# Side-chain replacements in a nanobody against a thermonuclease family protein

The target is a thermonuclease family protein from the Brucella/Ochrobactrum group, and the sequence shown may be one domain of it.

Target sequence: MARVIDGDTISIRQQRVRIAAIDACEKKQSGLLHGETWPCGLVARSYLRKMIDGKHVSCRIVDVDRYNRSVGQCFLENKDIGLAMVRAGQAEAMLRYLPRNHGIDIADYGYAENEARERLLGIWAADVESPPLYNHIGIVE

Starting nanobody (VHH, 115 residues): QLQLVESGGGLVQAGGSMRLSCAASRNIGTVSMGWHRQAPGKQRELVAKIGNSKTYYADSVKGRFTISRDNTKNTVYLQMNSLKVEDTAVYYCAAEDLTTIEEYWGQGTQVTVSS

Here is the predicted structure of the unmutated complex.
Amino acid sequence: MARVIDGDTISIRQQRVRIAAIDACEKKQSGLLHGETWPCGLVARSYLRKMIDGKHVSCRIVDVDRYNRSVGQCFLENKDIGLAMVRAGQAEAMLRYLPRNHGIDIADYGYAENEARERLLGIWAADVESPPLYNHIGIVE
Amino acid sequence: QLQLVESGGGLVQAGGSMRLSCAASRNIGTVSMGWHRQAPGKQRELVAKIGNSKTYYADSVKGRFTISRDNTKNTVYLQMNSLKVEDTAVYYCAAEDLTTIEEYWGQGTQVTVSS
Repeated sequence: MARVIDGDTISIRQQRVRIAAIDACEKKQSGLLHGETWPCGLVARSYLRKMIDGKHVSCRIVDVDRYNRSVGQCFLENKDIGLAMVRAGQAEAMLRYLPRNHGIDIADYGYAENEARERLLGIWAADVESPPLYNHIGIVE
Repeated sequence: QLQLVESGGGLVQAGGSMRLSCAASRNIGTVSMGWHRQAPGKQRELVAKIGNSKTYYADSVKGRFTISRDNTKNTVYLQMNSLKVEDTAVYYCAAEDLTTIEEYWGQGTQVTVSS
């Protein structure tokens, strides 16, 4: 039974799992949509909740991040949850920090992001500050 | 609930111009708006979409069609110039509320381009 923490973090059996290969707006993060504040973090969290909250989610752990959190590819039945978030424009693909033998088909993520970006889905319809700057250089948070 | 009503369709000669309007029943400040079309015997396709600072256009209409919005009237427009017979279709206004992630469709307006 899964519980959603934010748009890219879930809890399974009281263990937190960061969904691999994606980066969603942080829980308190906002952007701008047509001159108004848009709560992109809460929206991404809500989207993931509608998809998986209280359901059987299985994760394949592929890494442990610098905060000692499990990082995994997570599935609802056979549906890749992270890919679904990217396809809906509720997360960016974050492929840079995957370990060597991650086993994730990253081409699918790139394609899904490009399609969401082109069609202005989710975050791509708004102005949202890109989160990956400090992720690029390995700084904490 | 959000309701969408299209207007402005009709018959036009090739090379002519036409403007479609899509009036929303409430504030569209958190709504991403767009136009789709469905030609006879074909699948519905996205034609144009307007986000916060970006627009999307299908390749077949780039340079000829312009999408715009007027938030004070809760209305989105599609200006169609240099119309071709191939543009003949039912045009649908579509909206996505980006906060609730709900999708809404108008009933459609016919655009017929004659040679």

Numbering is sequential along each chain and follows no antibody scheme. The site on the target comprises two strands and their adjoining loops (L32 to P39), a helical face (V43, S46, Y47 and K50), and a stretch of helix and loop from E118 to D127.

In the starting design, the binder's CDR1 lies beside target H34, CDR2 meets the region around target L120 and A125, and CDR3 spans target W38 and the helical face. All structures and binding effects here are computed estimates that await experimental confirmation. Each variant is built on, and compared with, the best design so far, called the template.

## Variant 1: I101F

The modeled complex suggests that I101F tightens binding relative to the starting design. In CDR3, I101 rests against target V43 and Y47, and F101 keeps both while also reaching S46. The larger aromatic side chain probably covers this helical face more fully. F101 is carried forward.

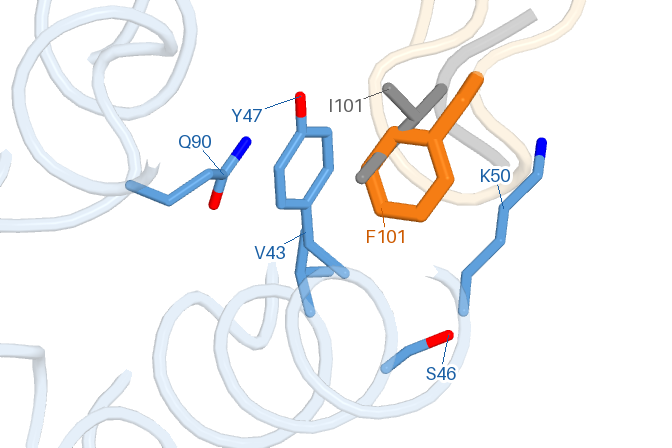
I101F beside target V43, S46 and Y47, with the old side chain in gray, the new one in orange and target residues in blue. Each close-up shows one of several predicted models, with close polar atoms joined by dashes; the text follows the consensus of the predictions, so the two can differ.

## Variant 2: S32G and Y56R

For the binder carrying S32G and Y56R, predicted association is strongly disfavored relative to the template. S32 in CDR1 only grazes the target, whereas Y56 in CDR2 lies against target E118, R119 and L120. The variant cannot be placed reliably on the target. Losing the aromatic contact is a plausible cause, although the two replacements are not separated.

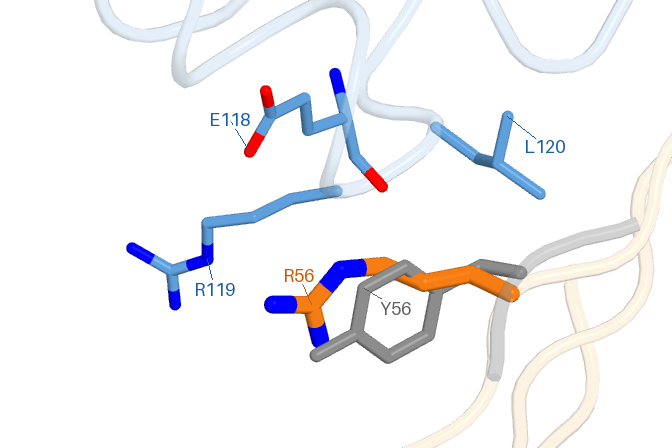
Y56R with target E118, R119 and L120.

## Variant 3: K54G and Y56M

With K54G and Y56M, both in CDR2, computed affinity declines from that of the template. G54 gives up most of the contact that lysine makes with target L120, and M56 keeps L120 but loses E118 and R119. The backbone hydrogen bond from binder V31 to target H34 also disappears. Thinner coverage around target L120 may explain the decline, and the template stands.

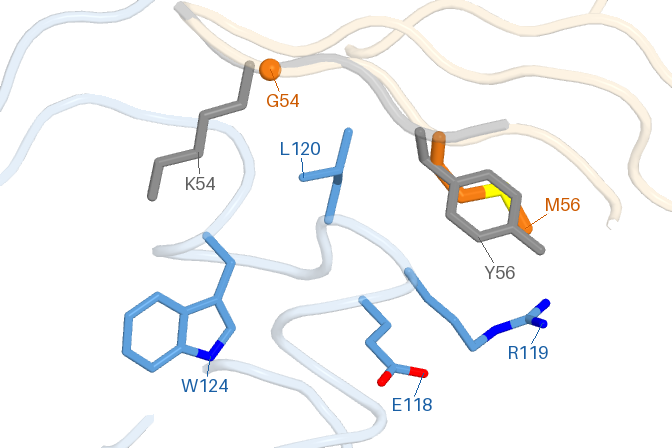
Y56M and K54G near target E118, R119, L120 and W124.

## Variant 4: T30W, K54Y and L98M

Once T30W, K54Y and L98M are introduced, the nanobody is predicted to become a much tighter binder. In CDR1, T30 only brushes target L33, while W30 lies along T37, W38 and P39 and hydrogen bonds to the T37 backbone. In CDR3, M98 retains leucine's contacts with target L33 and W38, including a backbone hydrogen bond, and extends to G122.

Y54 has less contact with target L120 than K54 does, and binder T99 loses its hydrogen bond to target W38. This variant alone cannot apportion the gain, and all three replacements enter the template.

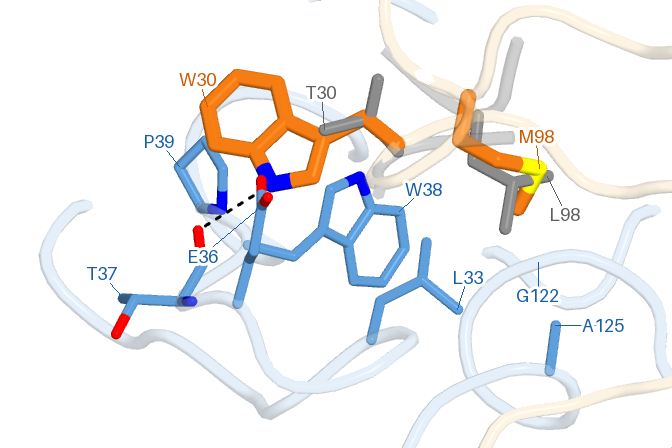
L98M and T30W among target L33, T37, W38, P39 and G122.

## Variant 5: M98L

With M98L applied, binding is expected to be sharply reduced. The restored leucine still meets target W38 but loses L33, G122 and the backbone hydrogen bond to W38. This reversal isolates position 98 and suggests that the longer, unbranched methionine spans a space that leucine fills poorly. M98 stays.

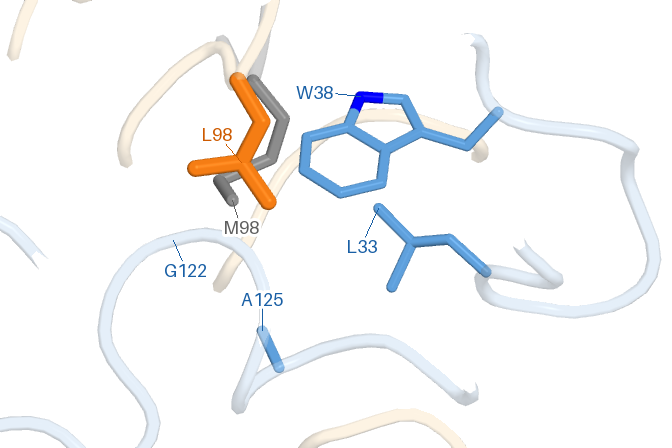
M98L with target L33, W38, G122 and A125.

## Variant 6: V31Y and F101I

If V31Y and F101I are made together, the template is predicted to remain the better binder by far. Position 31 in CDR1 has only marginal contact with target H34 as either valine or tyrosine. I101 keeps target Y47 but loses V43, in line with the earlier preference for phenylalanine, though either replacement could contribute.

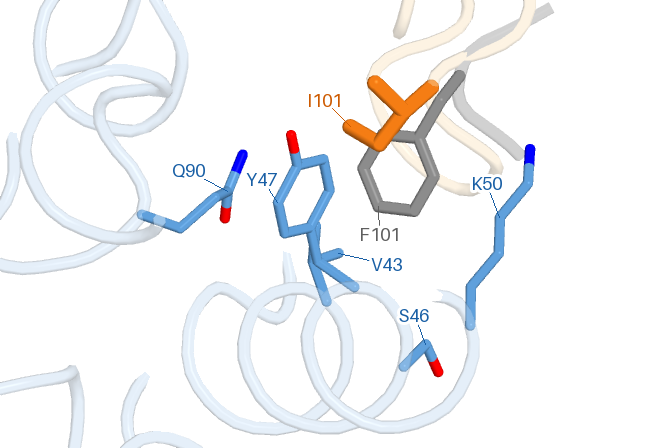
F101I beside target V43, S46, Y47 and K50.

## Variant 7: V31Y

Modeling suggests that V31Y alone greatly loosens binding compared with the template. No dependable bound arrangement emerges, so this replacement could account for much of the preceding loss. Valine's faint contact with target H34 does not explain so large an effect. The bulky ring may disturb the conformation of CDR1, and V31 is retained.

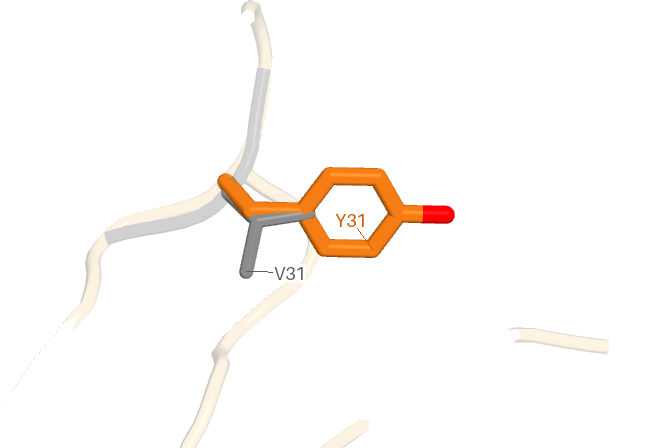
V31Y, with no target residue close enough to be drawn.

## Variant 8: G51R and Y56K

For the binder carrying G51R and Y56K, computed association is heavily disfavored relative to the template. G51 in CDR2 sits just within reach of target H34, L120 and A125, and the variant has no well-defined binding position. Arginine may crowd that space, while lysine removes the ring that covers target E118 to L120. Neither is kept.

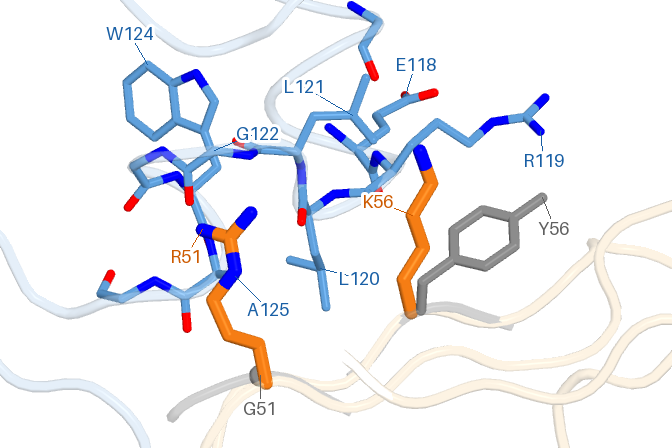
G51R and Y56K laid onto the template's pose, with target residues including E118, R119, L120 and A125.

## Variant 9: S53D, Y56R and M98L

Predicted affinity with S53D, Y56R and M98L falls far below that of the template. The complex is too uncertain for new contacts to be assigned. S53 in CDR2 hydrogen bonds to target D127, so aspartate could bring like charges together. However, M98L is already costly alone and Y56R removes an aromatic contact, which leaves the share of S53D unknown.

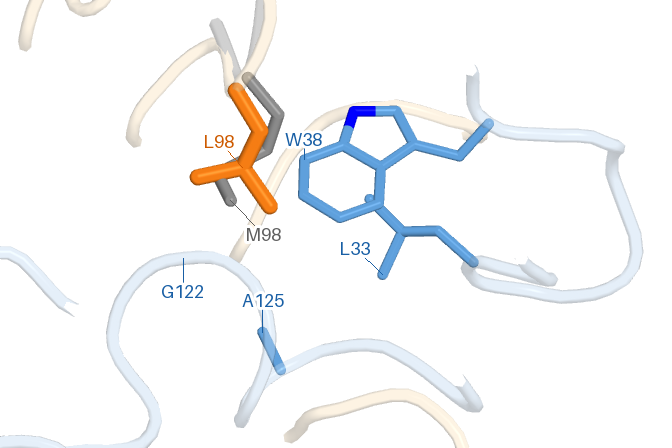
M98L, one of this variant's replacements, near target L33, W38 and G122.

## Variant 10: V31Q, S53R and T99L

Once V31Q, S53R and T99L are introduced, the nanobody is modeled as a weaker binder. R53 turns the hydrogen bond with target D127 into a salt bridge, while Q31 and, in CDR3, L99 remain at the fringe of the interface. Binder N52 loses its contact with target L32 and its hydrogen bond to the G35 backbone. The new charge pair is not enough to carry this combination, and the template stands.

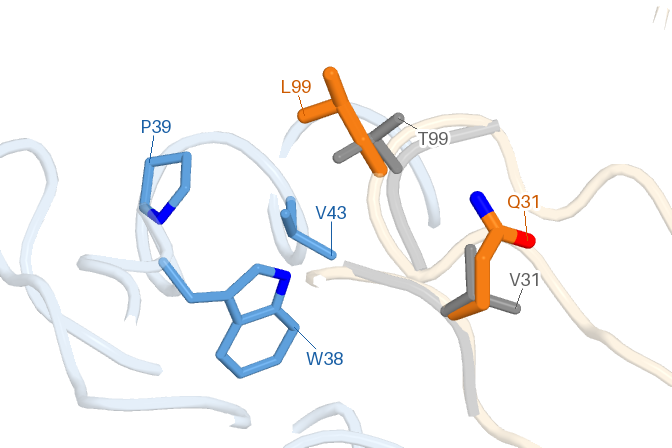
T99L and V31Q, shown with target W38, P39 and V43.

## Variant 11: W30L, K49Y and Y56W

With W30L, K49Y and Y56W applied, predicted binding is greatly reduced. No credible placement is found for the variant. In the template, K49 in CDR2 hydrogen bonds to the backbone of target R119 and L120, an arrangement that tyrosine is unlikely to reproduce. The contacts of binder W30 and Y56 are put at risk too, so no single cause can be assigned.

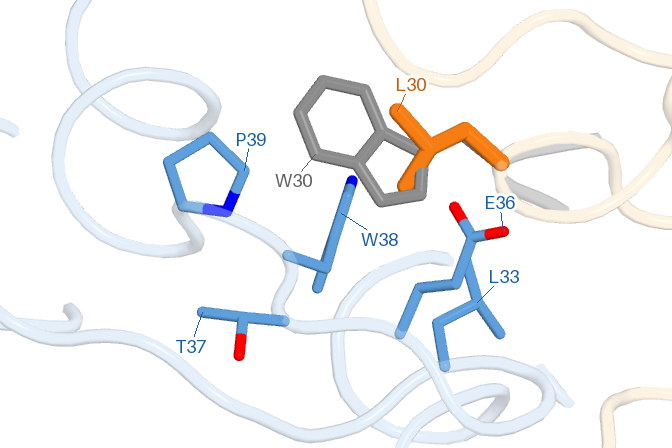
W30L laid onto the template's pose, beside target T37, W38 and P39.

## Variant 12: N52R

If N52R is made, the template is expected to be much the better binder. N52 in CDR2 nestles among target L32, L33, A126 and D127. It hydrogen bonds to D127 and to the backbone of H34 and G35, and its own backbone pairs with that of target A125. The arginine variant has no reliable bound model, probably because a long, charged side chain cannot bridge these segments as the compact amide does.

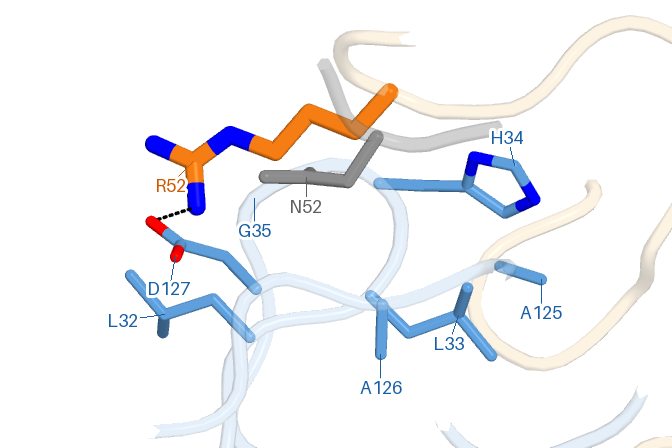
N52R among target L32 to G35 and A125 to D127.

## Variant 13: W30G and M98L

The modeled complex suggests that W30G with M98L loosens binding relative to the template. G30 gives up the contacts with target T37 to P39 and forms a backbone hydrogen bond with L33. L98 loses target G122 but here keeps L33 and the hydrogen bond to W38. Binder I50 and T99 gain hydrogen bonds to target H34 and W38, respectively. These adjustments may explain why the loss is milder than with M98L alone.

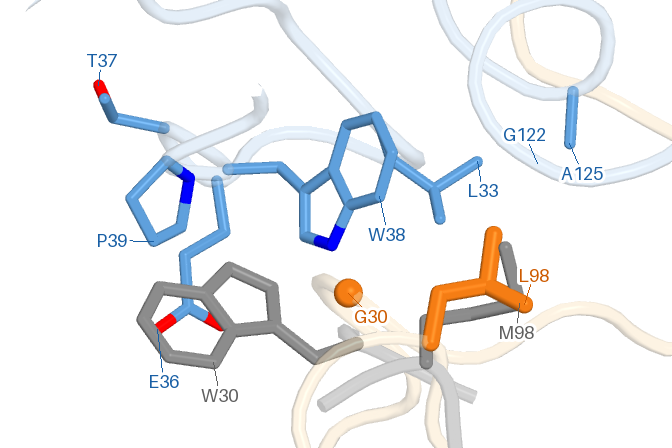
M98L and W30G with target L33, T37, W38, P39 and G122.

## Variant 14: T99D

For the binder carrying T99D, predicted association is disfavored relative to the template. T99 lightly contacts target W38, V43 and S46, and D99 only the latter two. That small difference explains little, but a carboxylate may be costly to desolvate beside this largely nonpolar surface. T99 stays.

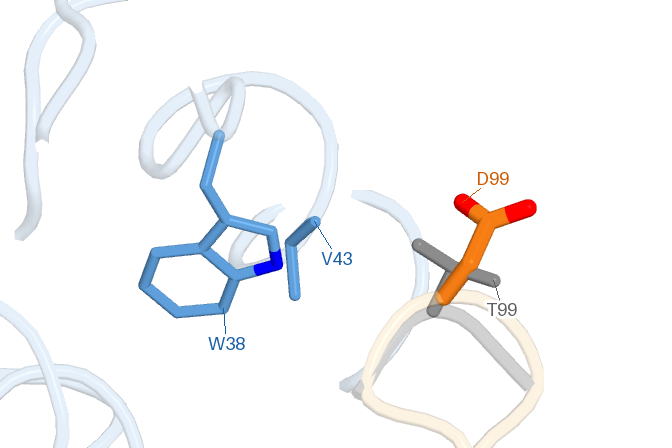
T99D near target W38 and V43.

## Variant 15: M98V

Computed affinity with M98V shows a steep decline from the template. The variant cannot be positioned with any certainty. Short, branched valine probably cannot reach across target L33, W38 and G122 as methionine does, which agrees with the results for leucine.

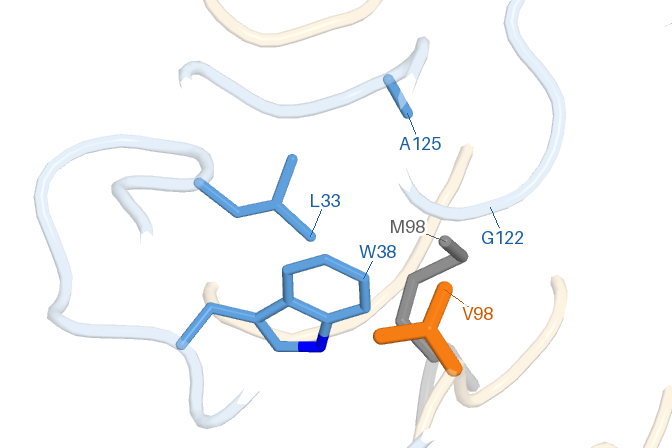
M98V with target L33, W38, G122 and A125.

## Variant 16: W30G

Once W30G is introduced alone, the nanobody is predicted to bind about as tightly as the template. The tryptophan contacts with target T37 to P39 vanish, but G30 forms a backbone hydrogen bond with target L33. Binder I50 also gains one to target H34, and binder T99 settles against target V43. These gains may offset the loss. W30 stays in the template, although it appears dispensable.

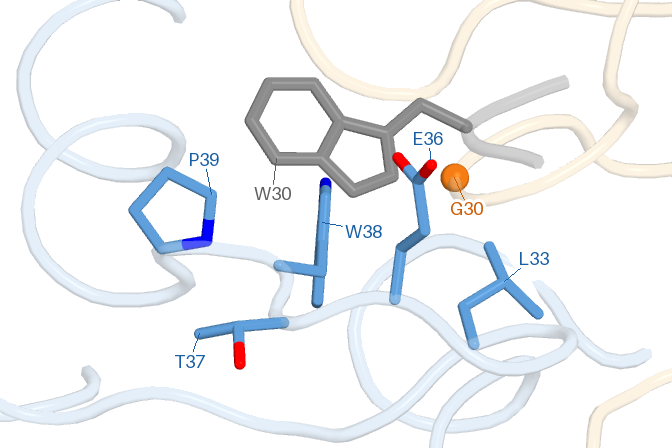
W30G beside target L33, T37, W38 and P39.

## Variant 17: F101L

With F101L applied, binding is expected to be reduced. L101 keeps target Y47 but loses V43, and binder N52 loses its hydrogen bond to the target G35 backbone. Both leucine and isoleucine thus rank below phenylalanine, whose broad ring seems better suited to the helical face. F101 is retained.

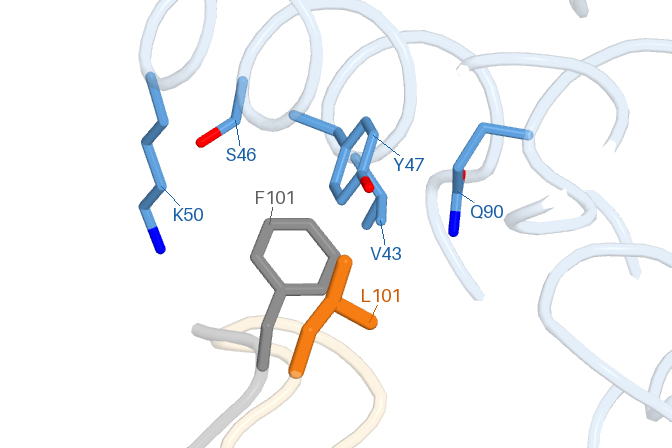
F101L beside target V43, S46, Y47 and K50.

## Variant 18: S32V and G51A

If S32V and G51A are made together, the template is predicted to be outperformed. Binder S32 has no consistent target contact, whereas V32 rests against target L33. A51 turns glycine's glancing approach to target A125 into a firm contact. Nearby, binder W30 gains target L33, and binder N52 exchanges hydrogen bonds to target G35 and A125 for new ones to L32 and H34. The small nonpolar additions probably fill gaps, though their separate effects are unknown. Both are carried forward.

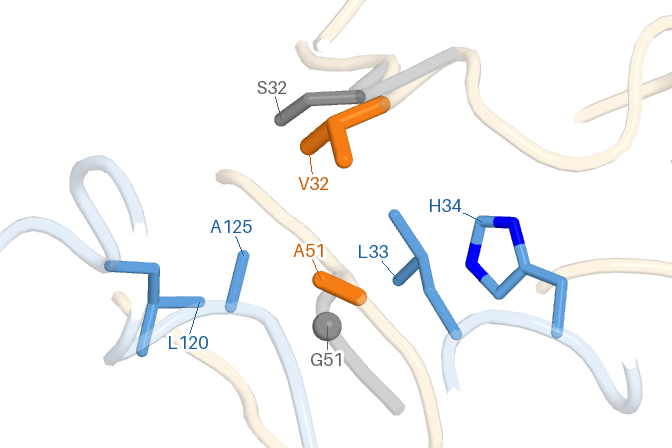
G51A and S32V with target L33, H34, L120 and A125.

## The resulting design

Variant 18 is the best design overall and is predicted to bind far better than the start. It carries T30W, S32V, G51A, K54Y, L98M and I101F.

Final sequence: QLQLVESGGGLVQAGGSMRLSCAASRNIGWVVMGWHRQAPGKQRELVAKIANSYTYYADSVKGRFTISRDNTKNTVYLQMNSLKVEDTAVYYCAAEDMTTFEEYWGQGTQVTVSS

Its interface is modeled with confidence. In this complex, binder Y54 lies against target L120 and D127 and hydrogen bonds to the latter.

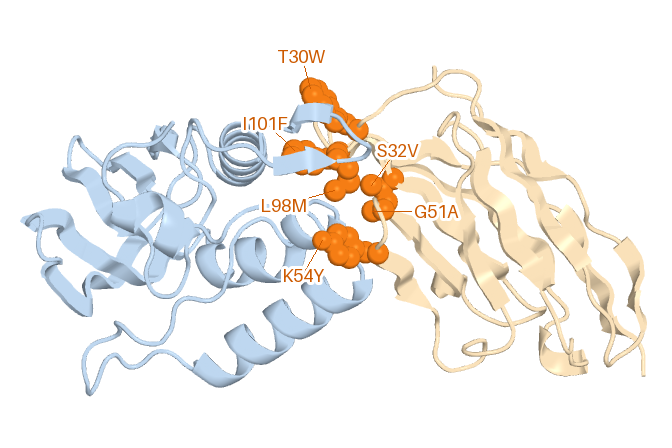
The whole final complex, with the target in pale blue, the binder in pale orange and the side chains that differ from the start as orange spheres.

## What the target favors in a binder

The predictions most clearly favor three binder residues, each tested by single replacements. Position 98 prefers flexible, unbranched methionine, which spans target L33, W38 and G122. Position 101 prefers an aromatic ring against target V43 and Y47. At position 52, compact asparagine, which hydrogen bonds to the target backbone around H34, is much preferred to arginine.

Combined replacements support small nonpolar side chains at binder positions 32 and 51. They also argue for keeping K49 and Y56 beside target R119 and L120, although neither is tested alone. Binder position 30 accepts tryptophan or glycine when M98 is present, so extensive contact need not mean a large contribution.

The predictions disfavor leucine or valine at binder position 98, leucine or isoleucine at 101, tyrosine at 31 and aspartate at 99. Every variant that introduces a charged side chain ranks below its template, even one that gains a salt bridge, though most also carry other changes. Overall, the models favor closely fitted nonpolar contacts around hydrogen bonds to the target backbone.